The target is a bacterial SDR family oxidoreductase.

Target sequence: MIGSNKSAALAYAEKGIRINEVCTGIIDTPMVADMKESEGAAIDELIKLVPIARLGLPGEIASAVRCICSHGAAYVLGHALVVDGGYTIQ

Starting binder: QNFYPFGEPDENGLIGPYLDDEGDLNAFFDEDVSIEKAVKVAKEIKKDYKKLLKIDYKFPINIIIIHHLL

The predicted pose of the binder on its target:
């Protein structure tokens, strides 16, 4: 469950453990790439549901995770970062 | 749901550890993993890395739970 980890994040904060969550939208994985070749119209319909009008890339998720893990984000804990091209805020 | 962007989780739900260039252990877990287990696994990984790489135990562990919004 998204966001259910806040109590644990608080419990471990003084112990040098930061706990956060990353929630991904539809990402251009090998499986999705295969679907594009065989079911391109279905993929186009999924893309219409995403405000940014494209699939996310695995590297974009990796970059967001890297950012929240960085020392620049060391004051962030117990957060659920949504990386979904706007899908959930509509 | 067995789909995720970074790879298949192992028997502990671990998708992968990443030791960054600042010495922090970053551990990514599937959404089905309990936090207590994730913390235990991450601490064991850090202990192994400390033994092999001389990592300062004072640097934080970052645990990231990965959720897929389908």
């Amino acid at each position: 469950m998204i966001g259910s980890n806040k109590s644990a994040a608080l419990a471990y904060a003084e112990k040098g453990i930061r706990i956060n969550e990353v929630c991904t939208g539809i990402i251009d994985t090998p499986m999705v790439a295969d679907m594009k070749e065989s079911e391109g119209a279905a993929i186009d319909e999924l893309i219409k549901l995403v405000p940014i009008a494209r699939l996310g890339l695995p590297g974009e998720i990796a970059s967001a995770v890297r950012c929240i893990c960085s020392h620049g984000a060391a004051y962030v804990l117990g957060h659920a970062l949504v990386v979904d091209g706007g899908y959930t805020i509509q | 749901q067995n789909f995720y962007p970074f790879g298949e989780p192992d028997e502990n739900g671990l998708i992968g550890p990443y030791l960054d260039d600042e010495g922090d252990l970053n551990a990514f877990f599937d959404e089905d993993v309990s936090i207590e287990k994730a913390v235990k696994v991450a601490k064991e990984i850090k202990k192994d890395y400390k033994k092999l790489l001389k990592i300062d135990y004072k640097f934080p562990i970052n645990i990231i739970i990965i959720h897929h919004l389908l």

Every structure and binding effect described here is a computed prediction, and none is an experimental measurement.

What happens when the starting binder, the first template, receives E22→H + I61→Y + I64→S?

Predicted affinity falls sharply. In the template, E22 meets target H71, while I61 and I64, on a strand paired with the target's, touch target I17 and target N20, V22 and C69, respectively. The candidate cannot be placed reliably, so its contacts are unknown and no single swap can be blamed.

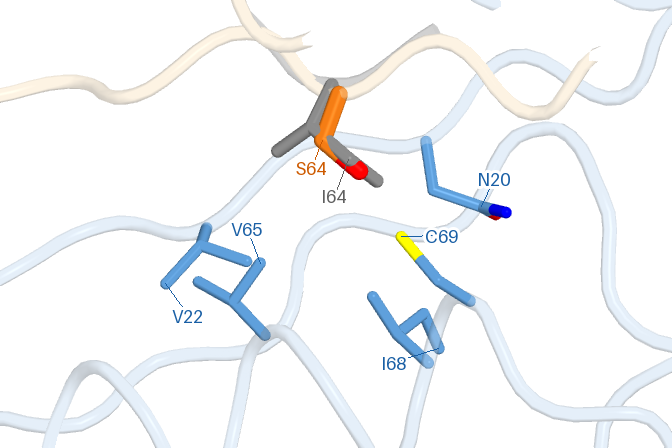
I64→S beside target N20, V22 and C69, with the old side chain gray, the new one orange and target residues blue. Throughout, dashed lines are the polar contacts of just the one model drawn; the discussion ignores those that don't recur across predictions.

What does I64→V do alone?

It is predicted to bind more weakly. Valine keeps target V22 but no longer reaches N20 or C69, and binder I65 loses target E21. Isoleucine's extra carbon probably helps fill this patch.

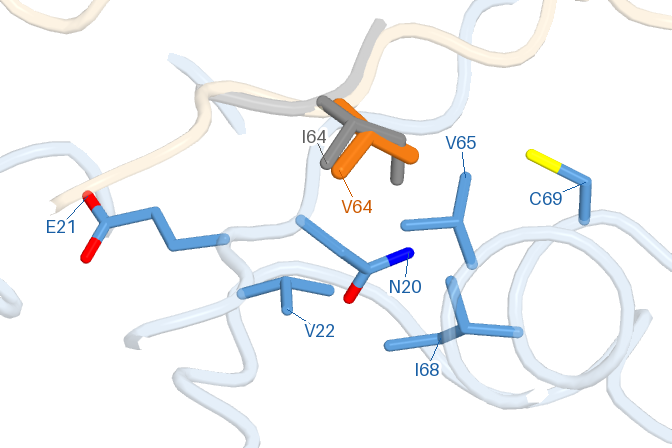
I64→V with target N20, V22 and C69.

How does P5→I + N26→E + L70→A fare?

It scores far below the template. Unlike proline, binder I5 rests against target T24, I27, P58 and I61, and binder F3 gains target M31, V32 and M35. Binder positions 26 and 70 still touch target C69 and I26, respectively. The added charge or the smaller terminal side chain may outweigh the gains, but neither is isolated.

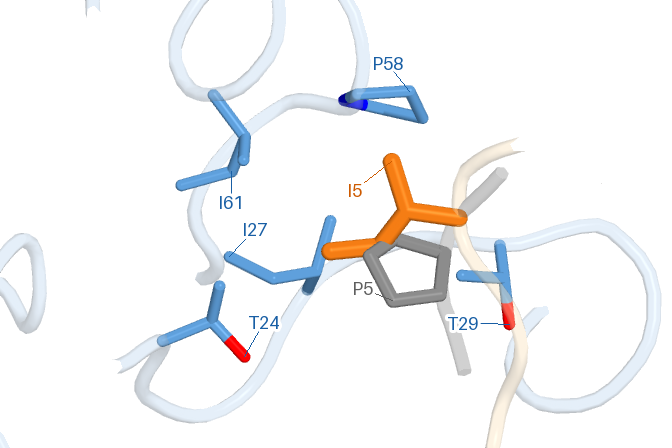
P5→I among target T24, I27, P58 and I61.

What about I63→V?

This swap is expected to hurt. Backbone hydrogen bonds to target R18 and N20 survive, but the shorter side chain leaves target I17 and I19, and binder I65 loses target E21. Binder K43 picks up target I17, apparently without making up the difference.

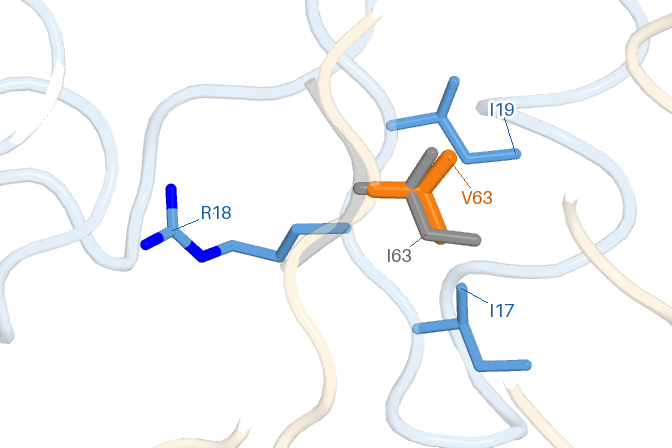
I63→V next to target I17, R18 and I19.

Does L69→F change the prediction?

Predicted affinity is about the same, so leucine stays. Phenylalanine keeps the contacts with target C23, T24 and D84 and also reaches I2, G25 and T88. The site seems to accommodate a ring without rewarding it.

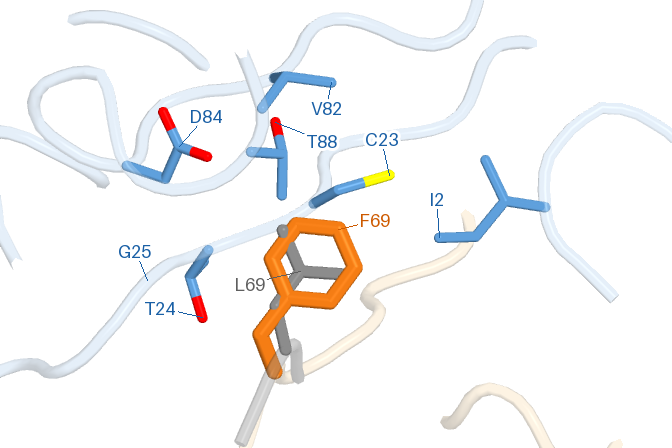
L69→F amid target I2, C23, T24, D84 and T88.

What follows from P17→S?

The candidate is predicted to bind more tightly and becomes the template. Neither residue holds a contact with the target, but binder Y18, I35 and I64 gain target R66, Y12 and I68, respectively. Position 17 lies in the binder's first strand, so restoring the backbone NH that proline lacks may steady the sheet.

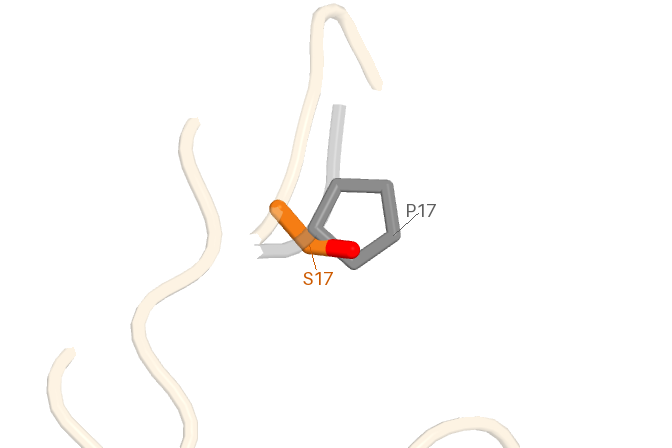
P17→S, with no target residue near enough to draw.

How does I55→L + P60→K + I64→T compare?

It scores level with the template and is not kept. Binder loop positions 55 and 60 have little or no target contact either way. T64 keeps target V22 but trades N20, I68 and C69 for E21 and V65. Since the similarly sized valine is expected to hurt there, the new contacts or the accompanying changes may compensate.

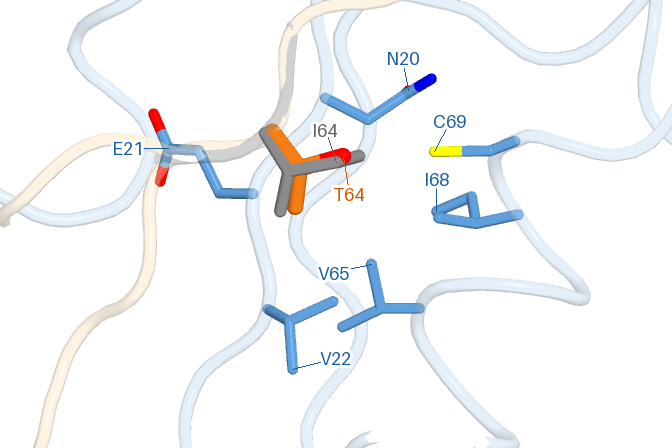
I64→T near target E21, V22, V65 and C69.

Does E36→F matter?

Predicted binding hardly moves, and the template stands. From the binder's helix, either side chain only grazes target Y12, so the ring seems to find little to stack against. Binder I35 also loses its contact with that tyrosine.

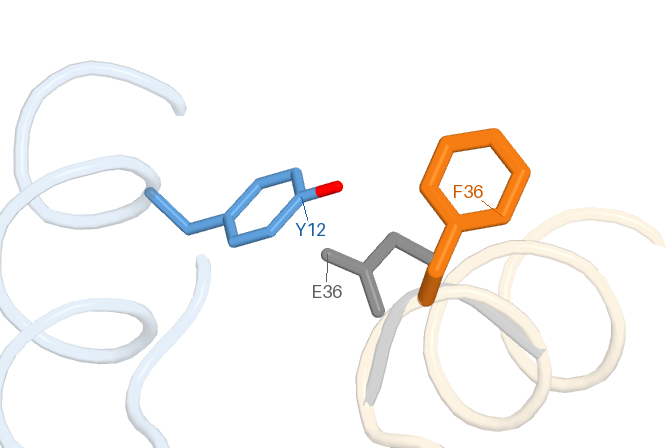
E36→F beside target Y12.

What comes of D24→E + F59→N + I63→V?

Predicted affinity holds steady, and the swaps are dropped. Binder E24 keeps the hydrogen bond to target H71, and position 59 stays off the interface. V63 again loses target I19, while binder V39 gains target I17. The cost of valine at 63 therefore seems to depend on the rest of the binder.

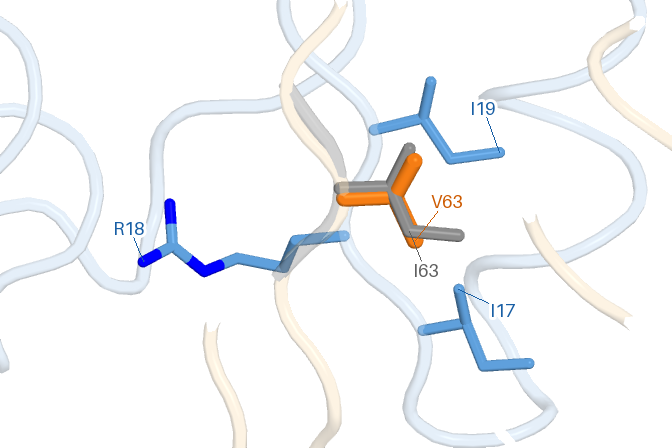
I63→V facing target I17, R18 and I19.

And F6→L?

It scores about the same, so phenylalanine remains. In this binder loop, leucine gives up target T24 but retains I27, T29, P58 and I61, suggesting that a sizable nonpolar side chain suffices without a ring.

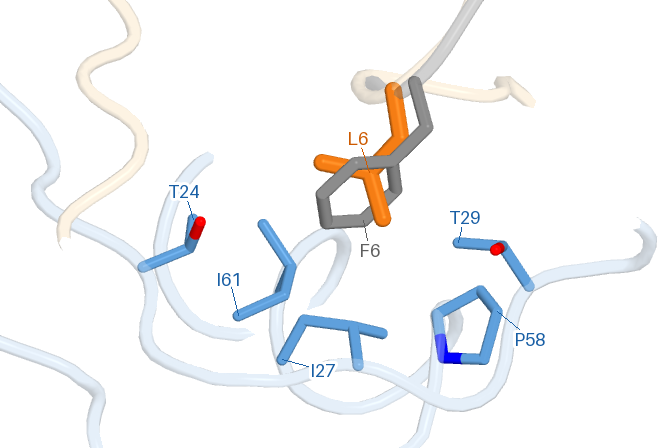
F6→L with target T24, I27, T29, P58 and I61.

What is the effect of I61→Q?

It is predicted to destabilize the complex. Glutamine keeps the backbone hydrogen bond to target R18 but loses that to G16, and binder I63 and I64 slip off target I19 and I68, respectively. Isoleucine's branched side chain favors strands and may hold this end of the pairing in place.

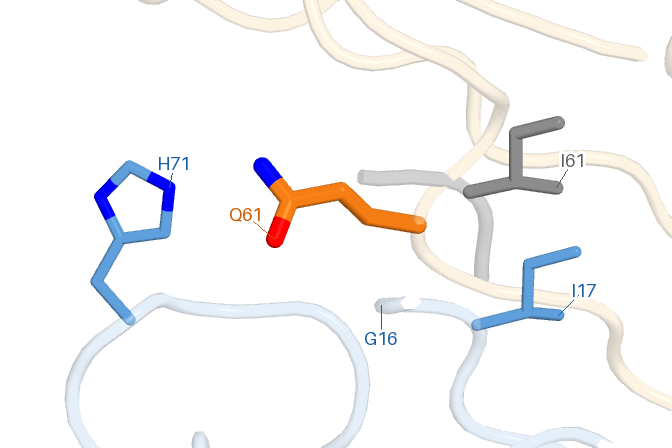
I61→Q near target G16, I17 and H71.

Where does I65→Y land?

It scores alongside the template, which is retained. Tyrosine preserves the backbone bonds to target N20 and V22 and the contact with E21, and adds target I19. Elsewhere, binder F28 gains target C69 while binder Y18 and H67 lose target R66 and I2, so the changes may cancel.

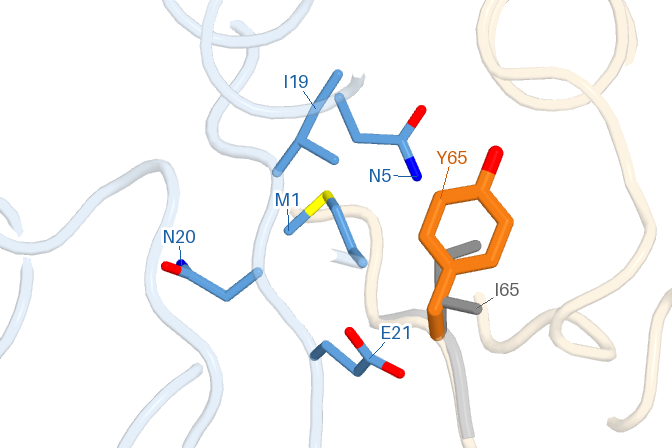
I65→Y alongside target I19, N20 and E21.

What does K46→R do?

Predicted affinity rises, making this candidate the template. Neither side chain at this helix position keeps in touch with the target. Binder E22 gains a hydrogen bond to the backbone of target H71, but binder Y18, D24 and I35 lose some packing, so the contacts offer no clear explanation.

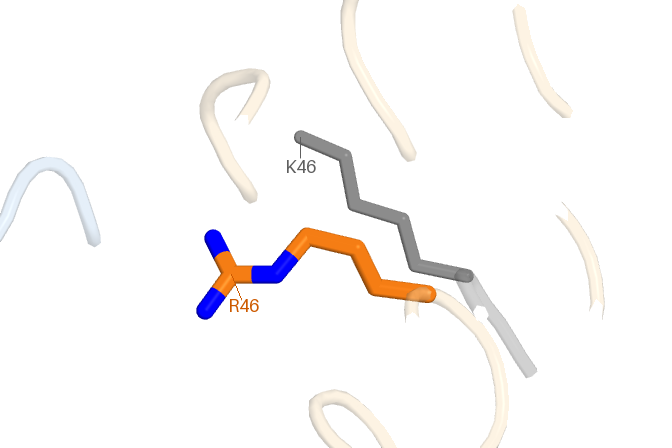
K46→R, with no target residue within drawing range.

How about E22→D?

Predicted binding is essentially unchanged, and glutamate stays. The shorter aspartate still lies against target H71 but loses the hydrogen bond to its backbone, which suggests that this bond contributes little.

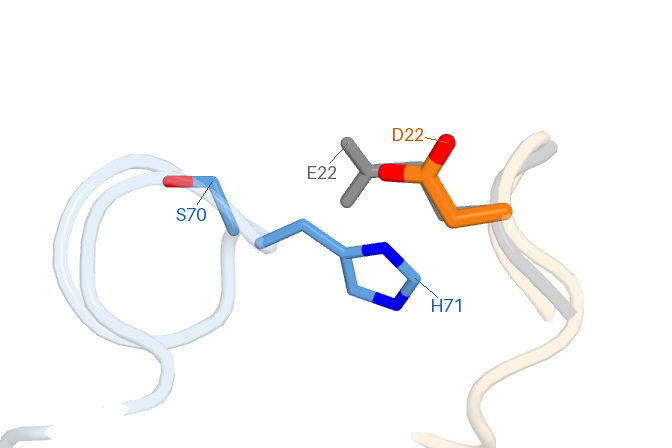
E22→D by target S70 and H71.

What happens with P5→L + Y18→M + L70→M?

Together they are predicted to stabilize the complex, and all enter the template. Binder L5 keeps proline's contact with target I61 and adds V65. M18 gives up tyrosine's marginal contact with target R66, while M70, like leucine, meets target I26 and Y87. Binder N2 also takes over target A62 from binder F3. Better nonpolar coverage by L5 is plausible, but no swap can be credited alone.

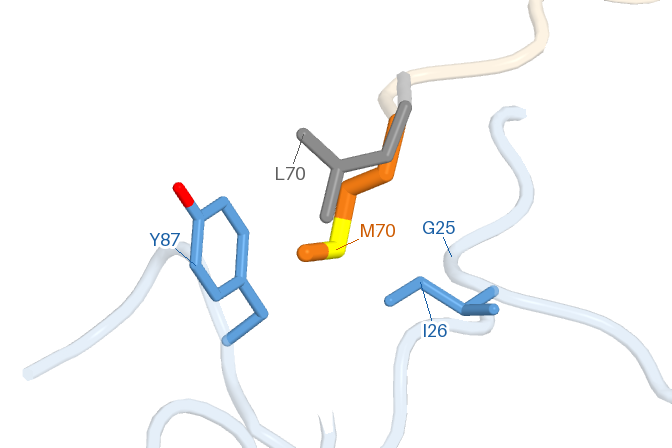
L70→M against target G25, I26 and Y87.

What does D20→E bring?

It is predicted to bind far more weakly and is discarded. Aspartate, in the binder's first strand, only brushes target C69, and glutamate makes no lasting contact. Yet the binder shifts: its N2, Y4 and L5 lose target A62, P58 and I61, while its F6 gains target V65 and C69. The local contacts do not explain the shift.

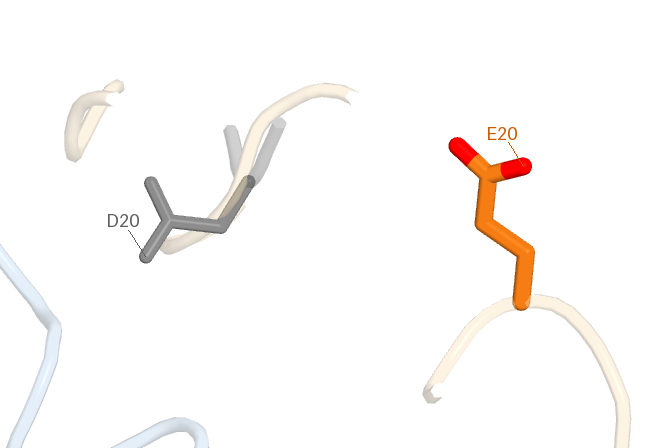
D20→E, with the old binder laid onto the new pose and no target residue near enough to draw.

Which candidate is best overall?

The one carrying P5→L + P17→S + Y18→M + K46→R + L70→M scores far above the start, with a confidently predicted interface.

Its sequence: QNFYLFGEPDENGLIGSMLDDEGDLNAFFDEDVSIEKAVKVAKEIRKDYKKLLKIDYKFPINIIIIHHLM

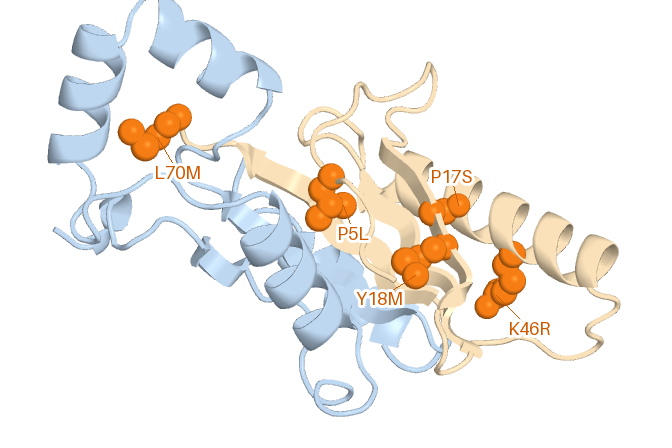
The final complex, with the target pale blue, the binder pale orange and changed side chains as orange spheres.

What does this target want from a binder?

The predictions favor a binder strand and tail, positions 61 to 69, whose backbone pairs with target G16 to T24. Isoleucine is the safest choice at binder 61, 63 and 64. Polar binder residues supply hydrogen bonds: N62 to target R18, H67 to target E21, H68 to target T24 and D24 to target H71.

Around this strand, the predictions favor nonpolar side chains: binder L5 and F6 near target I61, binder I35 and V39 against target A8 and Y12, and binder L69 and M70 on target C23 and I26. Binder positions 6, 65 and 69 tolerate the aliphatic and aromatic residues tried. Away from the interface, binder S17 and R46 are expected to help.

The single swaps to avoid are I61→Q, I63→V, I64→V and especially D20→E. Extra contacts alone do not reliably raise predicted affinity.